Designing a minibinder for a Microdochium cyanovirin-N domain protein

A phenylalanine sat on a loop at the very beginning of the target chain, and side chains from every helix of the starting 74-residue minibinder gathered around its ring. The target was a cyanovirin-N domain-containing protein from Microdochium, possibly just one domain of it. Every structure and binding effect described here was a computational prediction, not a measurement.

Target sequence: MFIRAASVLAIAAELGALFGAATPIADLAMLSKREFGYVSSCDINSVKIDQFYPGSRNSVIAGTCYTATGQKRDTKLNLNHCLGNVQGNFQYVEDGNFADSCNTFTAYLTNGALGGKNQNYCVACYRADGTTNSLNCIDLNGVVGNVDGKLQCFGYTDVVGEPY

Starting binder: QELKTLRDQYALYQLLIKDAEDDEEALEELAEAVAAMGPGDSFDETIKAALVKIFGSEEEANKMLEAKKAEVLN

Predicted structure:
């Protein structure tokens, strides 16, 4: 944590634990069929940018999600299938290929509005006039879903593991 | 010493992002500094300049930078 003269201790991080509880199996069957809203049926603490995915421009997320029967699956998704860049701002766009007009070295995950880790995906993206939007973030939960332990958006999914 | 590889530079960047947590102003400053880099710019000096703006102190910025570089290299 950065400690600065303008910083006040943020105690709100203690509320994030409310979303770390395991989801009951019956709820997993319903939640693991959704086209978006992956945070309800995935291990949100497992989600990270996959630096080792071949050809990645830091656009691949990896994580562990629950199947409809309560097993786990390691799963990946290339966010170029999910996001586009419009004037330096992320939009949910099938095959939007945001990485073509963003500085993907800057890519990072941060906390979502509900305190869930790794839910906001942030990348500095370019506007048509060549200027940069350096605080460009989007809630992945609005476009990424979990279908039977597989991260997906708009029907796309990437490398997936066997259930365990 | 200066970080030599893109992998080590990215690792340093990610450690700083993690330490910033929900400090939106610090996160923006780090991302803006890296996004504005041109050919020939030093990554280490770019990050140091961002940290000076974040901490308001060259001494604290250097301390943070050297600590994170040690984490990346060890």
């Amino acid at each position: 944590m950065f400690i600065r003269a303008a910083s006040v201790l943020a105690i709100a991080a203690e509320l994030g634990a409310l979303f770390g509880a395991a989801t009951p199996i019956a709820d997993l069957a319903m939640l693991s069929k959704r086209e978006f809203g992956y945070v309800s049926s995935c291990d949100i603490n497992s989600v990270k940018i996959d630096q080792f995915y071949p050809g990645s421009r830091n656009s691949v997320i990896a994580g562990t999600c629950y199947t409809a029967t309560g097993q786990k699956r390691d799963t990946k998704l290339n966010l170029n299938h999910c996001l586009g860049n419009v004037q330096g701002n992320f939009q949910y766009v099938e095959d939007g290929n945001f990485a073509d007009s963003c500085n993907t070295f800057t890519a990072y995950l941060t906390n979502g509005a509900l305190g869930g880790k790794n839910q906001n995906y942030c990348v500095a993206c370019y506007r048509a006039d060549g200027t940069t939007n350096s605080l460009n973030c989007i809630d992945l939960n609005g476009v990424v879903g979990n279908v039977d332990g597989k991260l997906q958006c708009f029907g796309y999914t990437d490398v997936v593991g066997e259930p365990y | 010493q200066e970080l030599k590889t893109l992998r080590d530079q990215y690792a340093l960047y990610q450690l700083l992002i993690k330490d910033a947590e929900d400090d939106e102003e610090a996160l923006e400053e780090l991302a803006e500094a890296v996004a504005a880099m041109g050919p020939g710019d030093s990554f280490d000096e770019t990050i140091k300049a961002a940290l000076v703006k974040i901490f308001g102190s060259e001494e604290e910025a250097n301390k943070m930078l050297e600590a994170k570089k040690a984490e990346v290299l060890n």

That phenylalanine was target F2. The binder also lay across a short target helix holding F105 and T106 and the strand holding Y108 and T110. Each mutant was compared with the baseline, the best design up to that point, and all substitutions were in the binder.

1. As for I to N at position 17 with F to M at position 55, predicted binding ended up far worse. I17, in helix 1, had rested on target Y108, and F55, in helix 3, on target F2. The mutant could not be placed reliably, perhaps because two hydrophobic contacts were disturbed together.

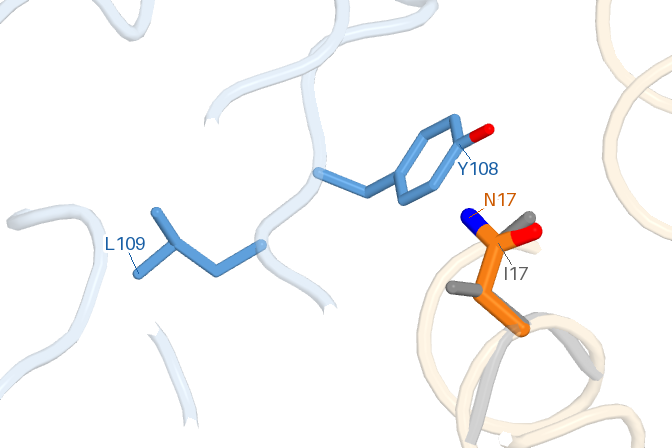
I to N at position 17, overlaid on the baseline pose near target Y108 and L109, with the old side chain gray, the new one orange and target residues blue. The close-ups each come from a single predicted structure, whose polar contacts are dashed; a bond that most other predictions lack is treated as absent in the text.

2. Predicted binding verdict, Y to L at position 13 with I to T at position 17: greatly worsened. Y13 had packed against target T106 and hydrogen-bonded to its backbone, a bond that a leucine side chain cannot make. Threonine probably offered target Y108 less nonpolar surface, though no dependable pose emerged to show it.

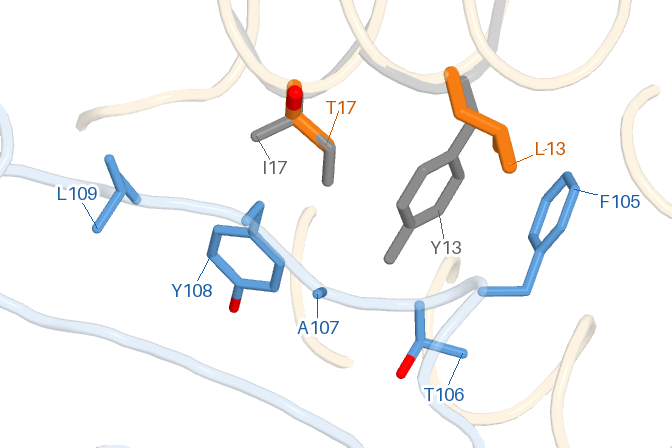
Y to L at position 13 and I to T at position 17, overlaid on the baseline pose near target T106 and Y108.

3. Engineered into the baseline, V to I at position 34 and F to Y at position 43 were predicted to loosen binding. Both still touched target F105, and I34 kept target T106. Binder L6 and Y13 gained packing, but binder E25 lost its salt bridge to target R4. The larger side chains may have nudged the binder out of position.

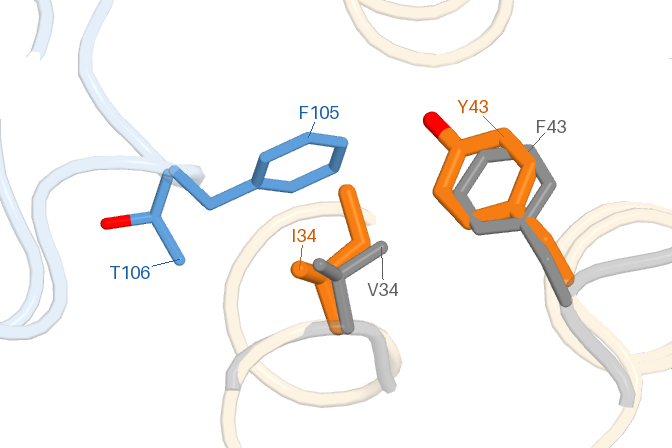
V to I at position 34 and F to Y at position 43, with target F105 and T106.

4. With L to Q at position 27 and E to Q at position 32, both in helix 2, predicted binding ended up far better. Q27 kept leucine's packing on target Y108 and added a hydrogen bond to target T110, plausibly because glutamine carries an amide on a nonpolar stem. Position 32 moved from target S134 to L135. Binder E21 traded its bond with target T110 for a salt bridge to K117, and binder A31 reached target Y108, while V34 and I54 lost some contact. The pair became the baseline, with neither tested alone.

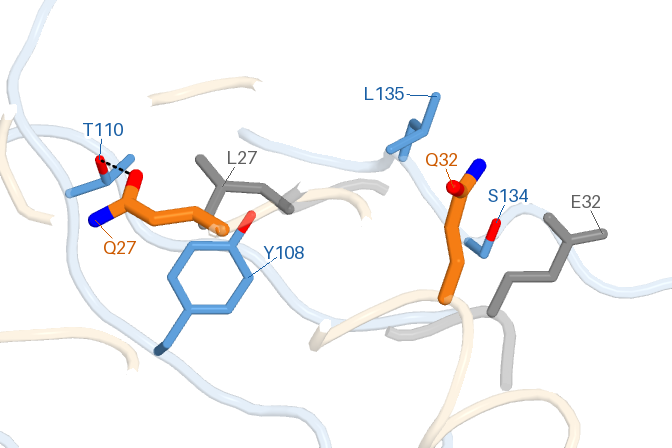
L to Q at position 27 and E to Q at position 32, with target Y108, T110, S134 and L135.

5. The predicted verdict on R to Y at position 7 with F to R at position 43 was much weaker binding. R7 had leaned on target F52, and F43 on target F105. The mutant's placement was uncertain, but putting a charge where two rings had met was a likely cost.

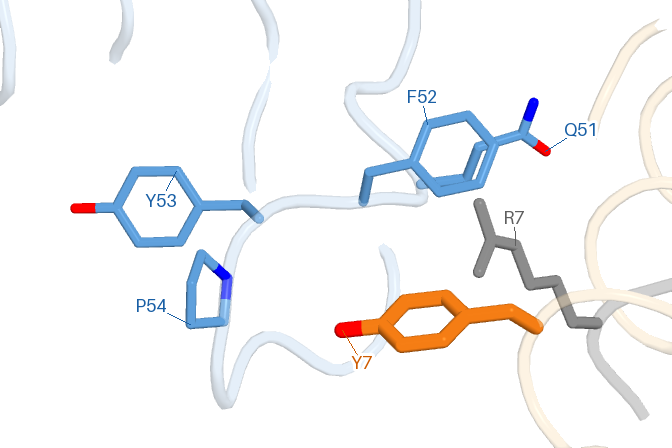
R to Y at position 7, with target Q51, F52, Y53 and P54.

6. Built into the baseline, R to W at position 7 and I to F at position 17 were predicted to loosen binding sharply. No trustworthy arrangement was found. Rigid rings may have fitted poorly where arginine and isoleucine had met target F52 and Y108.

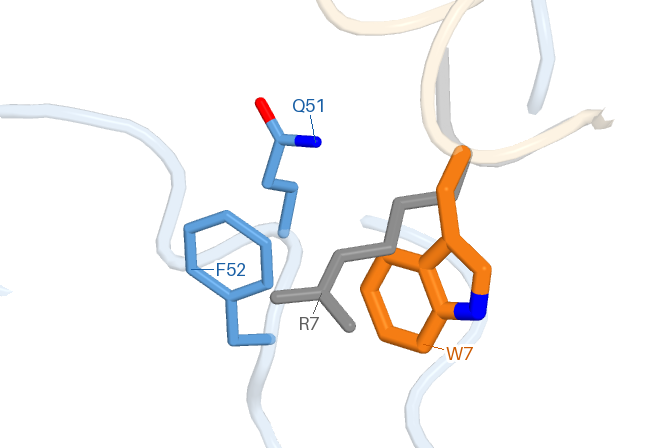
R to W at position 7, overlaid on the baseline pose near target Q51 and F52.

7. As for L to E at position 6 with E to K at position 45, predicted binding ended up better. L6 had only grazed target F105, whereas E6 packed against it, presumably through its methylene groups. Position 45, in helix 3, had no lasting target contact either way, so any contribution was probably indirect. Both were carried forward.

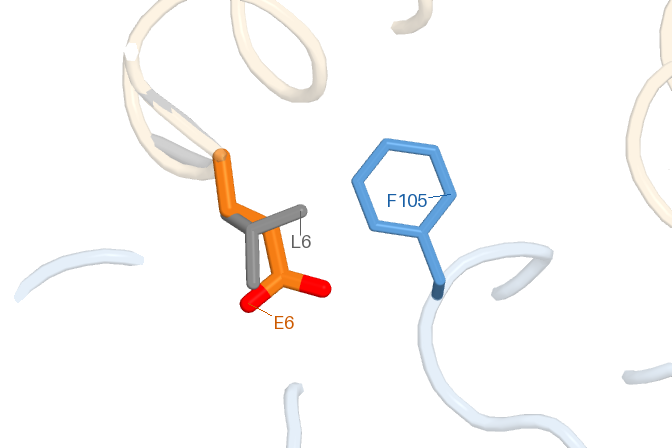
L to E at position 6 beside target F105, with the old binder overlaid on the new pose.

8. Predicted binding verdict, A to L at position 11 with E to R at position 21: worsened. L11 turned a faint touch on target Q51 into packing. R21, in the loop after helix 1, made a backbone hydrogen bond with target N111, but the salt bridge to target K117 was gone. Placing a positive charge near that lysine may have outweighed the gains.

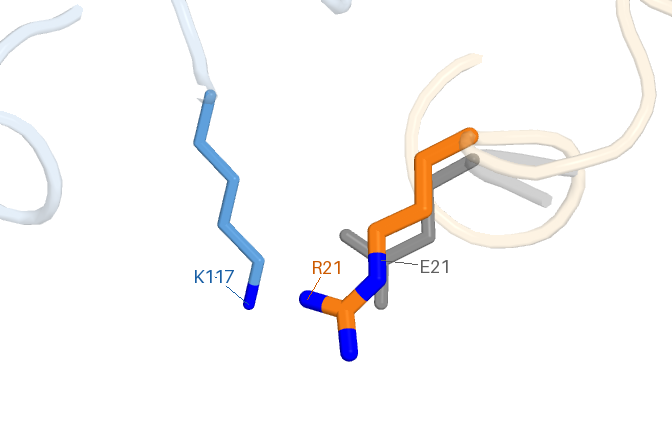
E to R at position 21, with target K117.

9. Introduced together, Y to L at position 10 and Y to L at position 13 were predicted to loosen binding greatly. Y10 had packed against target Q51, N58 and F105, and the tyrosines had hydrogen-bonded to the target backbone at A107 and T106, respectively. Leucine has neither ring nor hydroxyl, which likely explained why the mutant found no convincing placement.

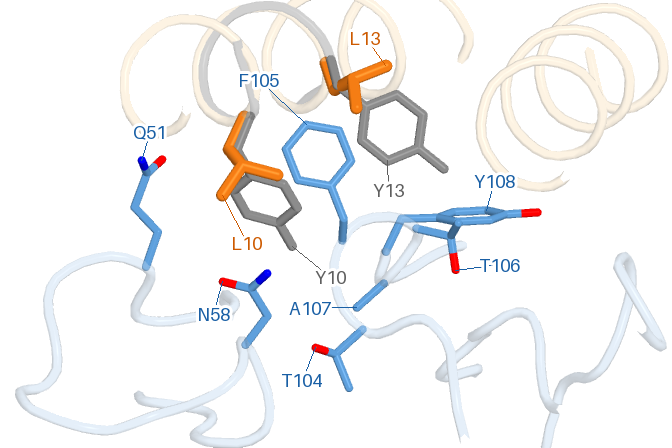
Y to L at positions 10 and 13, overlaid on the baseline pose near target Q51, N58, F105, T106 and A107.

10. With E to D at position 6 and L to V at position 16, predicted binding ended up far worse, and the pose was unreliable. E6 had lain against target F105, and L16 against target F2. Each replacement was a carbon shorter and less favorable in a helix, so reach or helix stability may have suffered.

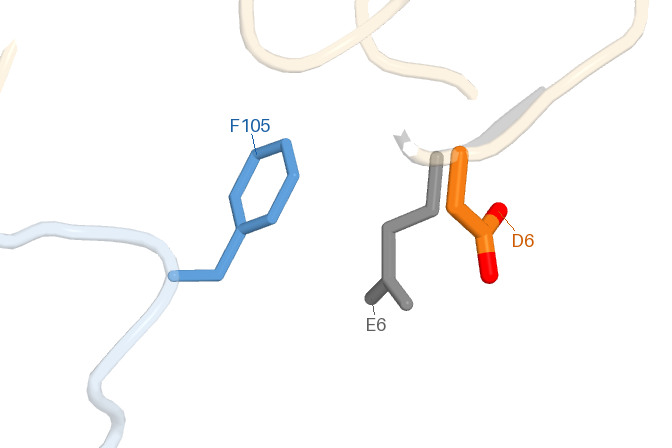
E to D at position 6, overlaid on the baseline pose near target F105.

11. The predicted verdict on A to I at position 11 with F to Y at position 43 was much weaker binding. The binder settled in a different pose, with I11 on target Y92 rather than near Q51, and Y43 on target F36 rather than F105. Tyrosine at 43 had now featured in two losses, hinting that its hydroxyl was unwelcome, though it never appeared alone.

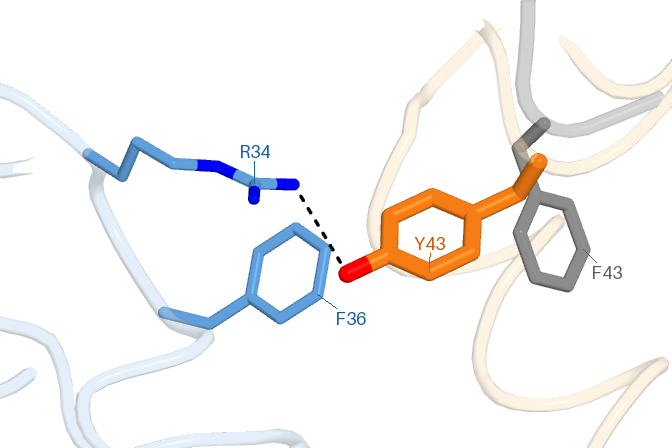
F to Y at position 43 near target R34 and F36, with the old binder overlaid on the new pose.

12. Engineered into the baseline, A to G at position 11 and A to L at position 26 were predicted to loosen binding. G11 still just brushed target Q51, but L26 lost alanine's packing on target F2. Leucine may have been too large for that spot, and glycine may have destabilized helix 1.

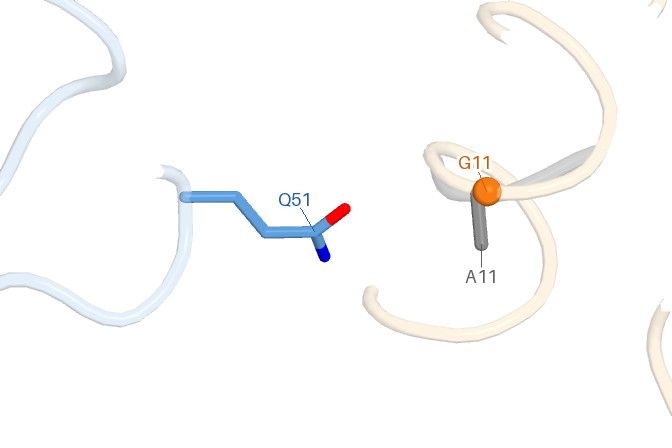
A to G at position 11, with target Q51.

13. As for I to M at position 17 with E to P at position 24, predicted binding ended up better. M17 packed on target Y108, as isoleucine had, and position 24 made no steady contact before or after, so the contacts did not explain the gain. Flexible methionine may have fitted the ring better, or proline may have steadied the start of helix 2. This mutant became the baseline.

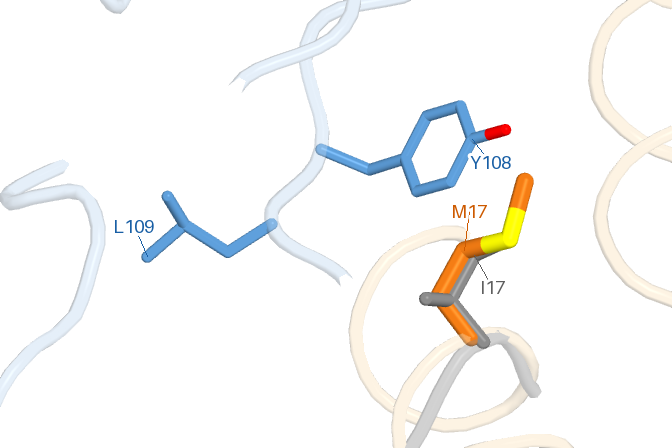
I to M at position 17, with target Y108 and L109.

14. Predicted binding verdict, R to S at position 7 with F to Y at position 55: about steady. S7 lost the packing on target F52 but kept the backbone hydrogen bond to target Q51 and added a side-chain bond to it. Y55 no longer held target F2. Gains and losses may have canceled, and the baseline stayed.

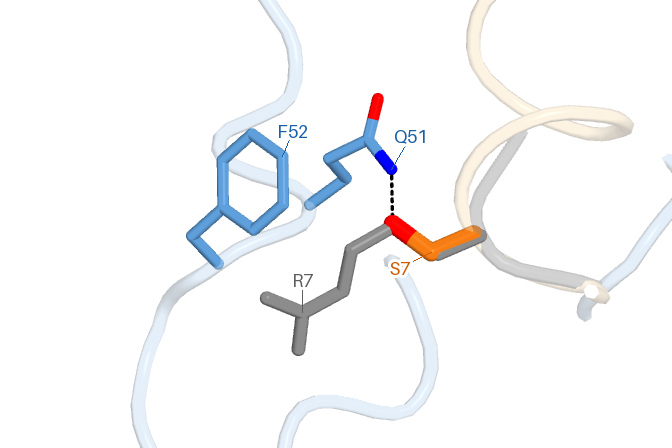
R to S at position 7, with target Q51 and F52.

15. Built into the baseline, M to Q at position 17 and E to T at position 25 were predicted to loosen binding. Q17 still lay on target Y108, but with a more polar side chain, and T25 lost the salt bridge to target R4. Binder V34 regained target T106, apparently without making up the difference.

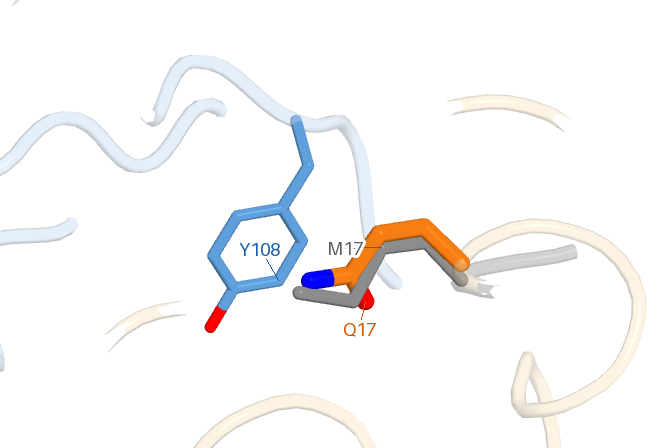
M to Q at position 17, with target Y108.

16. With A to V at position 20 and E to Y at position 28, predicted binding ended up worse. V20 lost alanine's contact with target F2, possibly because a branched side chain fitted poorly. Y28 kept target L135, but binder Q32 lost it, and binder E21 lost a backbone hydrogen bond to target N111.

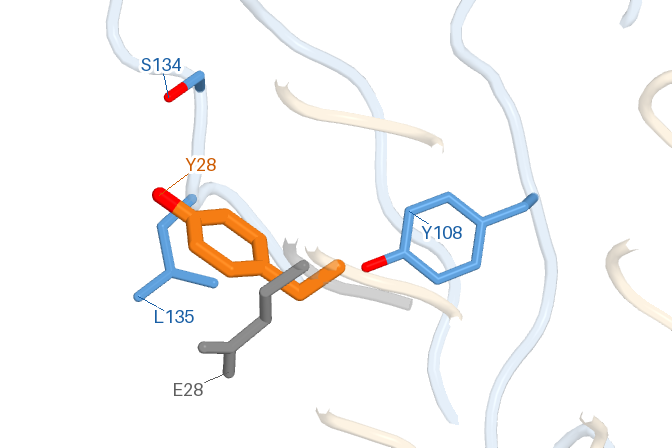
E to Y at position 28, with target Y108, S134 and L135.

17. The predicted verdict on D to S at position 19 with A to E at position 20 was weaker binding. Both positions, at the end of helix 1, had packed on target F2, and D19 had also bonded to it backbone to backbone. All of this disappeared. Like valine, glutamate may have needed more room than position 20 offered.

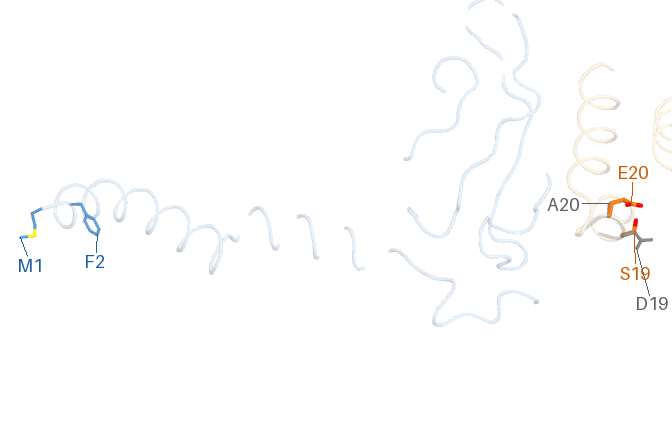
D to S at position 19 and A to E at position 20, with target M1 and F2.

The best design was mutant 13, which combined E6, M17, P24, Q27, Q32 and K45. It had a confidently modelled interface and was predicted to bind far better than the starting binder.

Final binder: QELKTERDQYALYQLLMKDAEDDPEAQEELAQAVAAMGPGDSFDKTIKAALVKIFGSEEEANKMLEAKKAEVLN

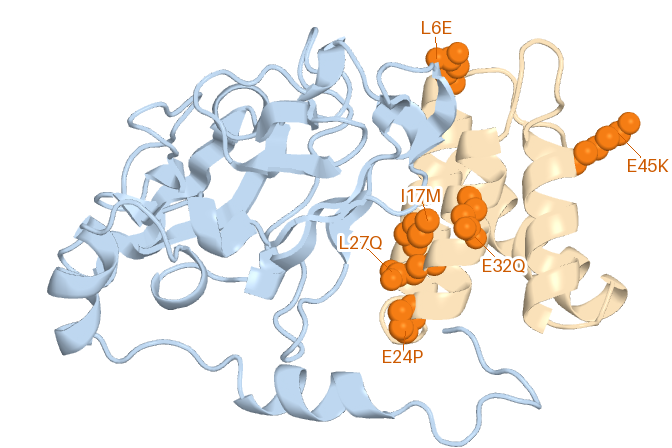
The whole final complex, with the target pale blue, the binder pale orange and side chains that differ from the start shown as orange spheres.

Because substitutions always came in pairs, preferences at single positions remained inferences. Around target F2, the predictions favored a largely nonpolar pocket of binder L16, L30, L51, I54, F55 and M64, with small alanines at 20 and 26 and the backbone bond from D19. Near target F105, they favored tyrosines at 10 and 13 that also bonded to the target backbone, supported by E6, V34 and F43. Target Y108 was best matched by flexible, nonpolar M17 and by Q27, which also reached target T110, while binder E28 and Q32 covered target L135. Acidic side chains suited the basic rim, with binder E21 facing target K117 and binder D23 and E25 facing target R4.

The predictions argued against replacing the tyrosines with leucine, enlarging positions 20 or 26, placing rings at 7 or 17, making 17 polar, adding a hydroxyl or charge at 43, or giving up the salt bridges.